Engineering a minibinder against a Pseudomonas tail fiber assembly protein

A tryptophan set in a helix was the most distinctive residue of the binding site, which otherwise consisted of strands and loops bearing methionines, prolines, several small residues and some charged ones. The target was a tail fiber assembly protein from the Pseudomonas syringae group, and its partner was a 91-residue minibinder. All structures and changes in binding described here were computed, not measured.

Target sequence: MSDNTGTADDVAAIGNWWARSDAEPAPMACAYHPLTREFIGASPADPSPLEPAVWLIPALAALVAMPLRVTGFAPVLSSDGTSWDQVEDLRGQAAFEKATGLPVTVTALGPLDDGYTFKQPATPIDTWQGDGWAADPQALSERNALRKALLARYAAQQIGTLQSAEKLGLATEAESQALESWNRYAVLLNRVDAATVTQWPAAPDAAGALAWLRSQDFDTSY

Starting binder sequence: MLLDDENINAKIYGENVDGSLIVYIFSKDEDGKIKRSYYAQVEYDEDGDPEILAAWGPNGDEIEFEDEDEKEELLEEVEDLLSDLYEEINR

Modelled complex:
């Protein structure tokens, strides 16, 4: 076959080459995000009016096969623009920063950064221990010391009125028994070691003690 | 109307990020050769009813609809076919 580009068939193909019965169908133009190169969507490419068998490549698009939909992944155009890399897509999931325990929503494609975990801390005083969350010993000791001090103030308030009634000979039998119970509680509470406590002495009025802690802005949720 | 034929077929070409599909719709003559074809961007509602968002000829030229009546006429030609595709995807 001659390599003559000026034949009658070549001239006709230049004009409307895409409309010929032997023309190949338009390839798909796949749009991708300008920063992430993530696949956005596709439409057929436009034919070149000037160059036979040439399809126009829109800005931020590639003439490649549409990517497969893979659950848990997002298609990202390869650096050479010829294929799709399936990149882990964790976006929208709740994660936690290991250094602070603070929640974040994942916004980036790819595997979760090592500074984060999907494991939720159980308490605000938890710190990351390499494989999970646990209460920070110093923060726990400080919290226990505060709890002990607040409960000691509450006990002292309960004792003050009862003790005055006892001293004046005005205490009822119930008031004398209450005074004994509160004095016992105060003694046991004073023996609590903030660094090691696992069992707190029971206040004579457990519901009132709990309400007292809350009134002092002590977080009783943990 | 682009495909007023008895032997109309559809193939899913791919899925866009917004969940719409690119569908290749075509008919064949008695010899099995493509007689007419076009691409459609198709969206399904929660009941599985199809809607054509856009269409292109085989040459990539966008088919411009003058009004919704033209879209509905195209949809009527292929509605059963697109509904069968929906059932296949969501079976």
């Amino acid at each position: 076959m001659s390599d003559n580009t000026g034949t009658a068939d070549d001239v006709a193909a230049i004009g409307n080459w895409w409309a010929r019965s032997d023309a190949e169908p338009a390839p798909m133009a796949c749009a991708y995000h300008p920063l992430t190169r993530e696949f956005i969507g596709a439409s057929p490419a436009d034919p070149s009016p000037l160059e036979p068998a040439v399809w126009l490549i829109p800005a931020l698009a590639a003439l490649v096969a549409m990517p497969l939909r893979v659950t848990g992944f997002a298609p990202v155009l390869s650096s050479d623009g010829t294929s799709w890399d399936q990149v882990e897509d964790l976006r929208g999931q709740a994660a936690f920063e290991k250094a602070t325990g603070l929640p974040v929503t994942v916004t980036a494609l790819g595997p979760l950064d090592d500074g984060y975990t999907f494991k939720q801390p159980a308490t605000p005083i938890d710190t990351w221990q390499g494989d999970g969350w646990a209460a920070d010993p110093q923060a726990l000791s400080e919290r226990n010391a505060l709890r002990k001090a607040l409960l000691a103030r509450y006990a002292a308030q309960q004792i003050g009125t009862l003790q005055s009634a006892e001293k004046l000979g005005l205490a009822t039998e119930a008031e004398s028994q209450a005074l004994e119970s509160w004095n016992r509680y105060a003694v046991l509470l004073n023996r609590v070691d903030a660094a090691t406590v696992t069992q707190w002495p029971a206040a004579p009025d457990a519901a009132g003690a709990l309400a007292w802690l809350r009134s002092q802005d002590f977080d009783t949720s943990y | 109307m682009l495909l007023d034929d008895e032997n109309i077929n559809a193939k899913i070409y791919g899925e866009n990020v917004d969940g719409s599909l690119i569908v290749y719709i075509f008919s064949k003559d008695e010899d099995g050769k493509i007689k007419r074809s076009y691409y459609a961007q198709v969206e399904y509602d929660e009941d599985g009813d199809p809607e054509i968002l856009a269409a292109w000829g085989p040459n990539g030229d966008e088919i411009e609809f003058e009004d919704e009546d033209e879209k509905e006429e195209l949809l009527e030609e292929v509605e059963d076919l697109l509904s069968d595709l929906y059932e296949e995807i969501n079976r």

In the starting model, the binder's first strand placed Y13 against target M28 and M66, E15 in a salt bridge with target R69, and N16 against target G41 and A42. Binder V17, in the following loop, met target F39 and I40. Binder I22, Y39 and W56 extended the interface across the other strands, while the loop bearing P58 and N59 reached target A26 and W18. Each mutant was made from, and compared with, the best design so far, called the parent.

The mutant I12N/S83I scored above the starting design and became the parent. Neither position, in the first strand and first helix respectively, touched the target steadily before or after replacement. Binder I22 gained packing against target A42, but the contacts did not reveal how either replacement helped.

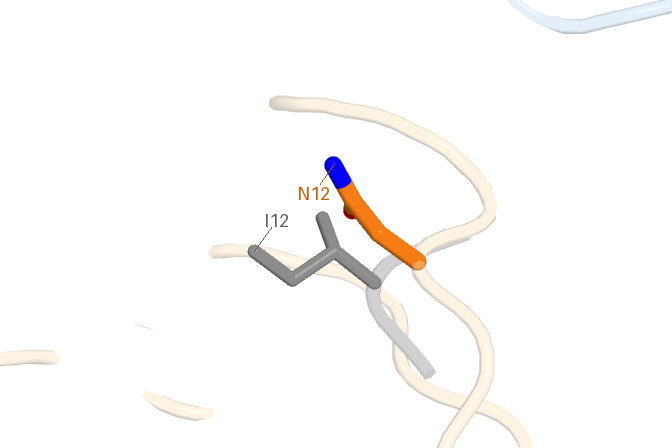
I12N is shown with the old side chain gray and the new one orange; target residues, blue in other close-ups, are too distant to appear. The close-ups each come from a single predicted structure, whose polar contacts are dashed; the description keeps to bonds found in a majority of the models.

With P58I/N59I, the modelled interface deteriorated sharply. In this binder loop, P58 had shared a backbone hydrogen bond with target A26, and N59 had rested against target W18. The mutant could not be placed reliably on the target. Adjacent β-branched residues may have distorted the loop.

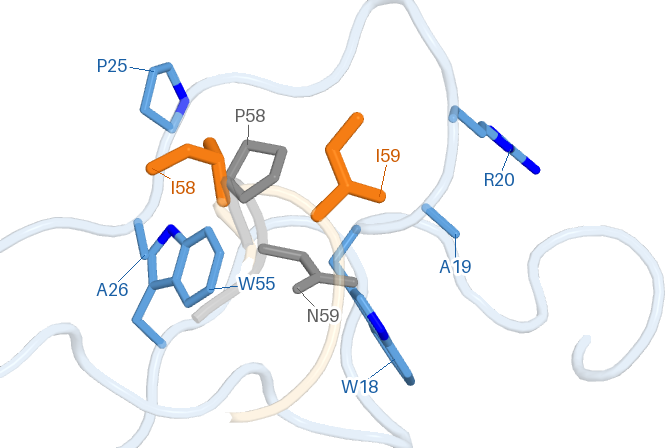
P58I and N59I are shown near target W18, R20, P25, A26 and W55.

N16M/Y24F scored far below the parent. Binder N16 had lain against target G41 and hydrogen-bonded to the backbone of A42, whereas binder Y24, in the second strand, only grazed target P25. No dependable binding mode remained. Methionine cannot reproduce an amide's hydrogen bonding, a plausible cause, although the lost tyrosine hydroxyl could also have mattered.

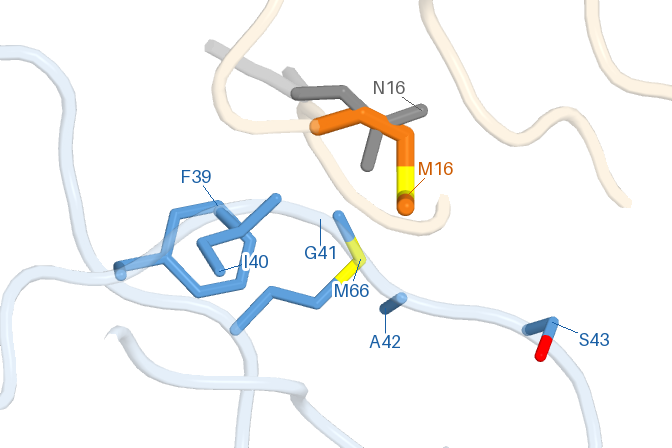
N16M is laid onto the parent's pose beside target G41, A42 and S43.

N16E/N59D also scored far below the parent. The binder's amides had contacted target G41 and A42 from position 16 and target W18 from position 59; with acids there, the model found no convincing complex. A carboxylate cannot donate a hydrogen bond and is costly to bury, which may have made it a poor neighbor for the target backbone.

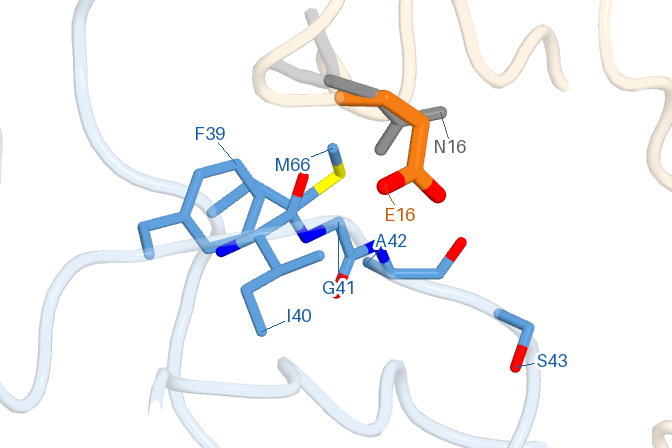
N16E is laid onto the parent's pose near target I40, G41 and A42.

The modelled interface deteriorated greatly with E15F/I22R. Binder E15 had lain against target R69, and I22, in the second strand, against target M28, A42 and M66. The mutant's placement was uncertain, but arginine would have brought charge into a nonpolar patch, while phenylalanine removed a polar partner for target R69.

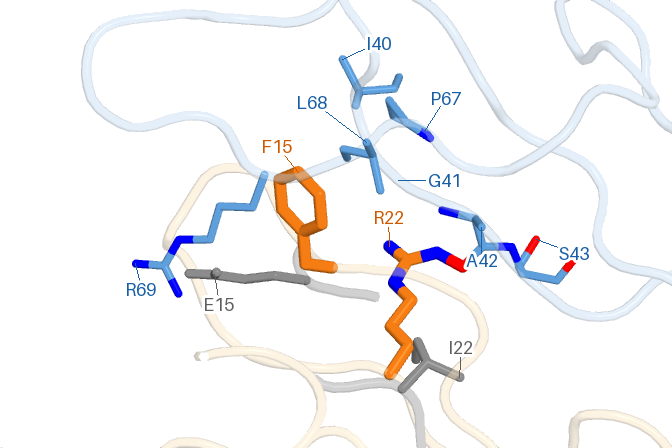
E15F and I22R are shown with target I40, G41, A42, S43 and R69.

N16S/Y39L scored far below the parent, with no trustworthy bound arrangement. From the third strand, binder Y39 had packed against target M28 and P44 and hydrogen-bonded to the backbone of A26. Leucine lacks both ring and hydroxyl, and serine may have been too short to keep the bond from binder position 16 to target A42.

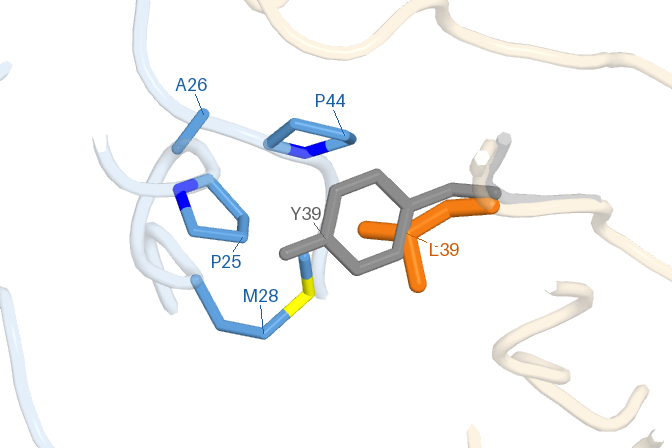
Y39L is laid onto the parent's pose among target P25, A26, M28 and P44.

For N16Q/V17E, the modelled interface deteriorated severely. Binder V17 had covered target F39 and I40 and paired its backbone with that of I40, next to the contact between binder N16 and target A42. The mutant had no well-defined position. Glutamine's extra length may have misplaced the amide, or glutamate may have suited the hydrophobic surface poorly.

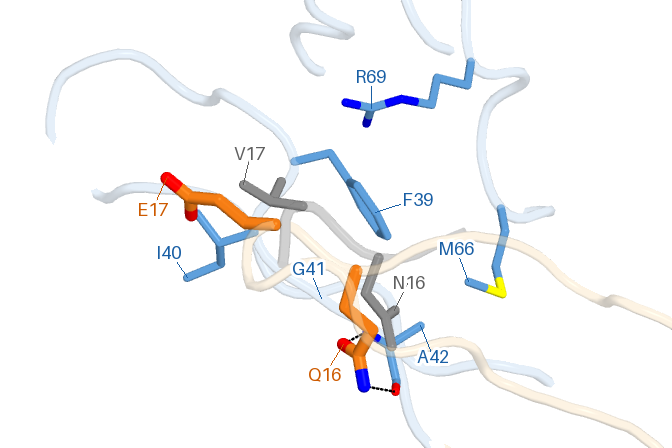
N16Q and V17E are shown beside target F39, I40, G41 and A42.

Y13H/E15P scored far below the parent. These first-strand residues had leaned on target M28 and R69 respectively, and no reliable contacts could be assigned afterward. Proline lacks a backbone NH and probably disturbed the strand, while histidine offered methionine a smaller, more polar ring.

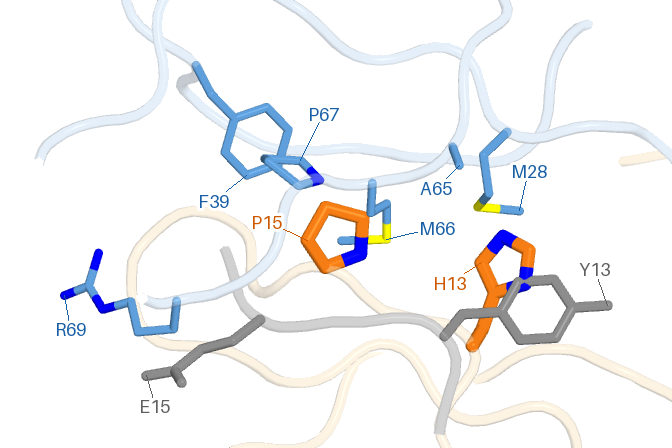
Y13H and E15P are laid onto the parent's pose near target M28, M66 and R69.

A large deterioration of the modelled interface followed Y39V/D61V, leaving the binding mode unresolved. Binder D61, in a loop, had only brushed target W18. The likelier cause was therefore the loss of binder Y39, since valine could hardly span target M28 and P44 and had no hydroxyl for A26.

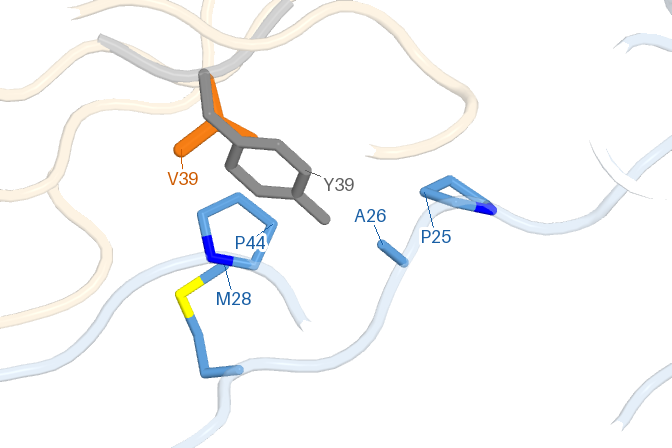
Y39V is laid onto the parent's pose beside target P25, A26, M28 and P44.

G14R/N16L scored far below the parent and gave no credible complex. Binder G14 had made only glancing contact with target M66, and a long, charged side chain may have crowded this part of the first strand. Leucine also removed the amide that had bonded to target A42.

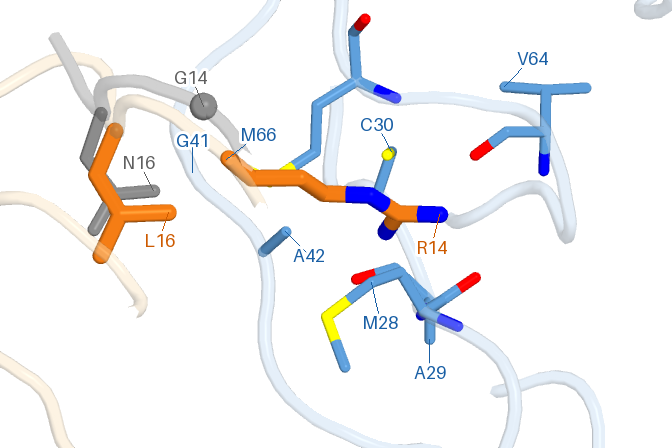
G14R and N16L are laid onto the parent's pose near target M28, G41, A42 and M66.

With I8L/P58K, the modelled interface improved greatly, and both replacements were carried forward. Binder loop position 8 had no lasting target contact in either form. K58 kept the backbone bond to target A26, added hydrogen bonds to the backbones of target S21 and A23, and lay along P25. Lysine's hydrocarbon stem suits a proline ring and its amino group suits backbone carbonyls, so it probably drove the gain, although it was not tested alone. Elsewhere, binder Y24 and Y39 gained packing against target P25 and A26 respectively, while binder I22 lost touch with target A42.

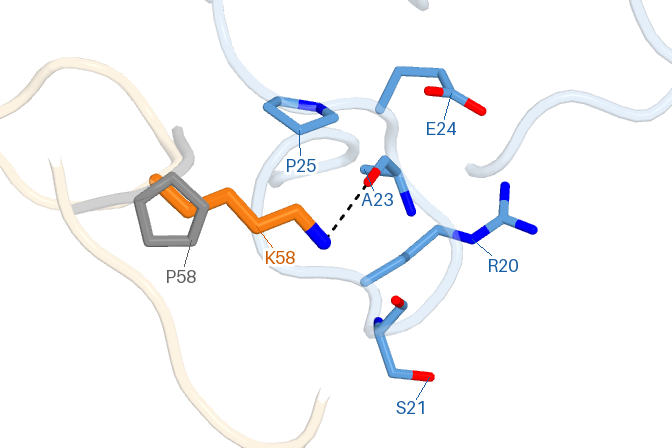
P58K is shown with target R20, S21, A23, E24 and P25.

Y24F/K58N scored far below this new parent and could not be positioned with confidence. Both binder residues had rested on target P25. Asparagine was probably too short to reach target S21 and A23 as lysine had, though the missing hydroxyl at binder position 24 may have contributed.

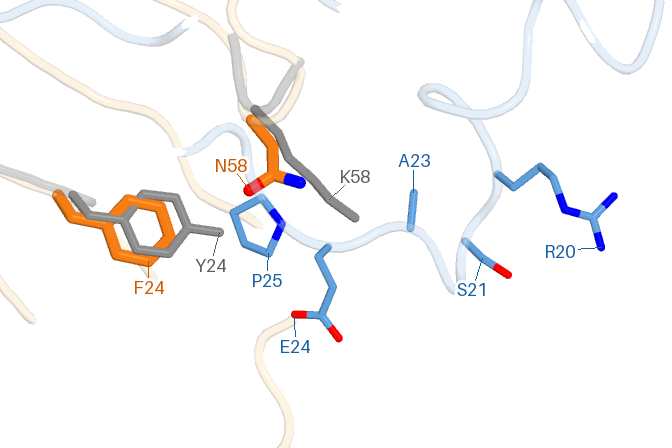
Y24F and K58N are shown near target S21, A23 and P25.

E15Q/N59S scored about level with the parent and was not retained. Binder Q15 still lay against target R69, with a hydrogen bond in place of the salt bridge, and binder S59 preserved the contact with target W18. A neutral polar partner thus appeared sufficient for the arginine.

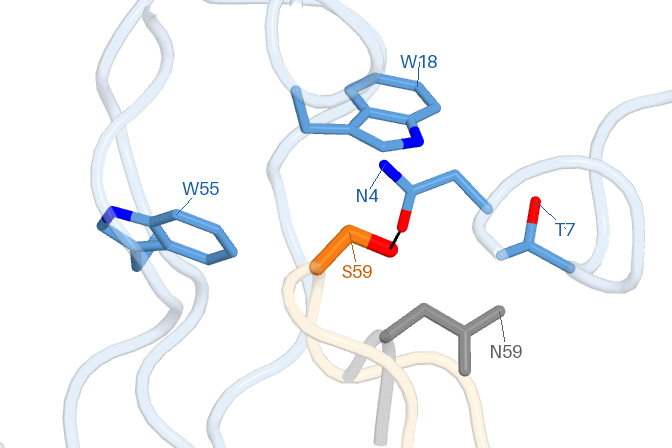
N59S is shown with target N4, T7, W18 and W55.

The modelled interface deteriorated steeply with E15Y/W56F. Binder E15 had formed the salt bridge to target R69, and W56, in the fourth strand, had covered target S43 and P44. No dependable complex emerged. Tyrosine may have been too bulky beside the arginine, or phenylalanine too small to stand in for the indole.

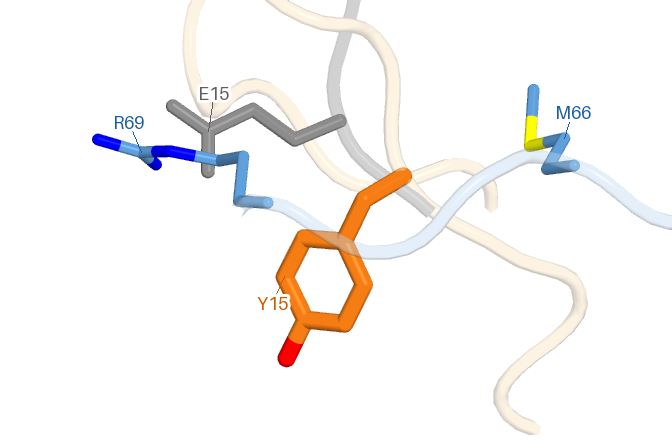
E15Y is shown beside target M66 and R69.

V17A/A54V scored above the parent and replaced it. Binder A17 gave up contact with target F39 but kept both packing and backbone bonding with I40. Position 54, in the binder's fourth strand, made no steady target contact either way, while binder I22 regained target A42. The smaller loop residue may have let the sheet settle, or valine may have stabilized its strand; the effects were not separated.

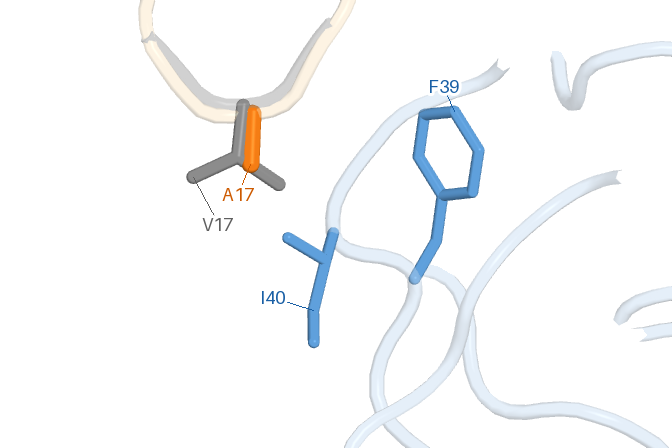
V17A is shown beside target F39 and I40.

A17G/K58G scored far below the parent. The glycines kept their backbone bonds to target I40 and A26, but the packing against I40 and P25 and the bonds to S21 and A23 disappeared. Binder Y24 also lost target P25. Backbone pairing apparently could not compensate for missing side chains, and glycine may have loosened both loops.

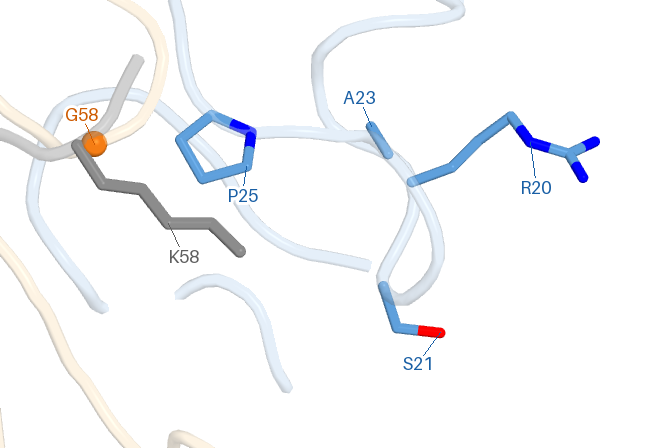
K58G is shown with target R20, S21, A23 and P25.

With Y13F/I22H, the modelled interface deteriorated drastically, and the binder's placement became uncertain. Binder Y13 had touched target M28, and I22 had fitted against target M28, A42 and M66. Like arginine before it, histidine was probably too polar for this patch, although a role for the tyrosine hydroxyl could not be excluded.

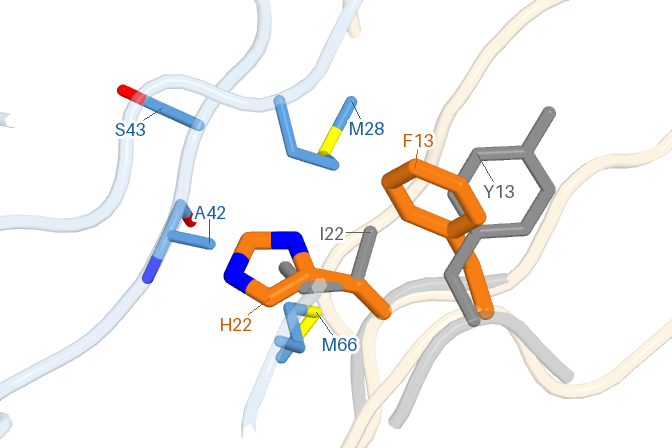
Y13F and I22H are laid onto the parent's pose among target M28, A42, S43 and M66.

Y39D/N59L scored far below the parent and yielded no reliable binding mode. Aspartate put a short, charged group where the binder's tyrosine had bridged target A26, M28 and P44, a likely mismatch. The effect of leucine beside target W18 could not be judged separately.

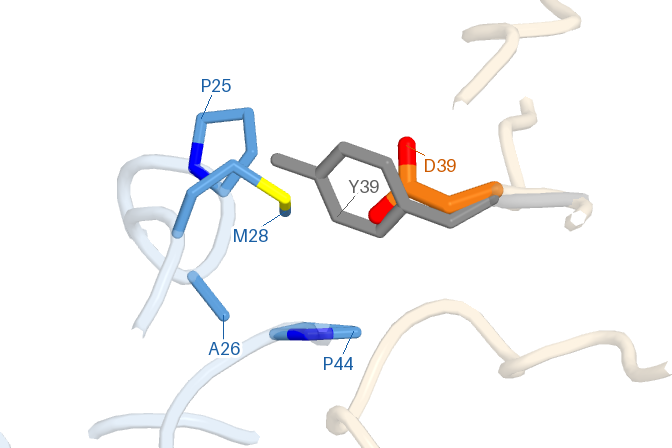
Y39D is laid onto the parent's pose near target P25, A26, M28 and P44.

The best design carried I8L/I12N/V17A/A54V/P58K/S83I. It scored far above the starting binder, and its interface was predicted with confidence.

Final binder sequence: MLLDDENLNAKNYGENADGSLIVYIFSKDEDGKIKRSYYAQVEYDEDGDPEILVAWGKNGDEIEFEDEDEKEELLEEVEDLLIDLYEEINR

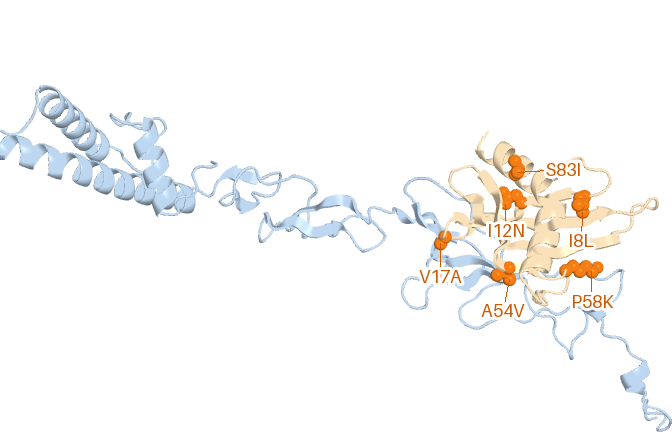
The final complex is shown with the target pale blue, the binder pale orange and the side chains that differ from the start as orange spheres.

The predictions favored a binder that hydrogen-bonded to the target's backbone while covering the nonpolar groups beside it. Because replacements came in pairs, the preferences at single positions remained inferences. Binder N16 supplied a short amide for target A42, and Y39 a ring and hydroxyl for target M28, P44 and A26. Binder K58 provided a long donor that passed target P25 to reach S21 and A23, and binder I22 an aliphatic surface for the target methionines. Around these, the predictions favored keeping binder Y13, Y24 and W56, with a small nonpolar residue at 17, glutamate or glutamine at 15, and a small polar residue at 59. They disfavored mutants that replaced N16 or Y39, put polar or charged groups at 22, placed aromatics or proline at 15, or reduced the contacting loop residues to glycine.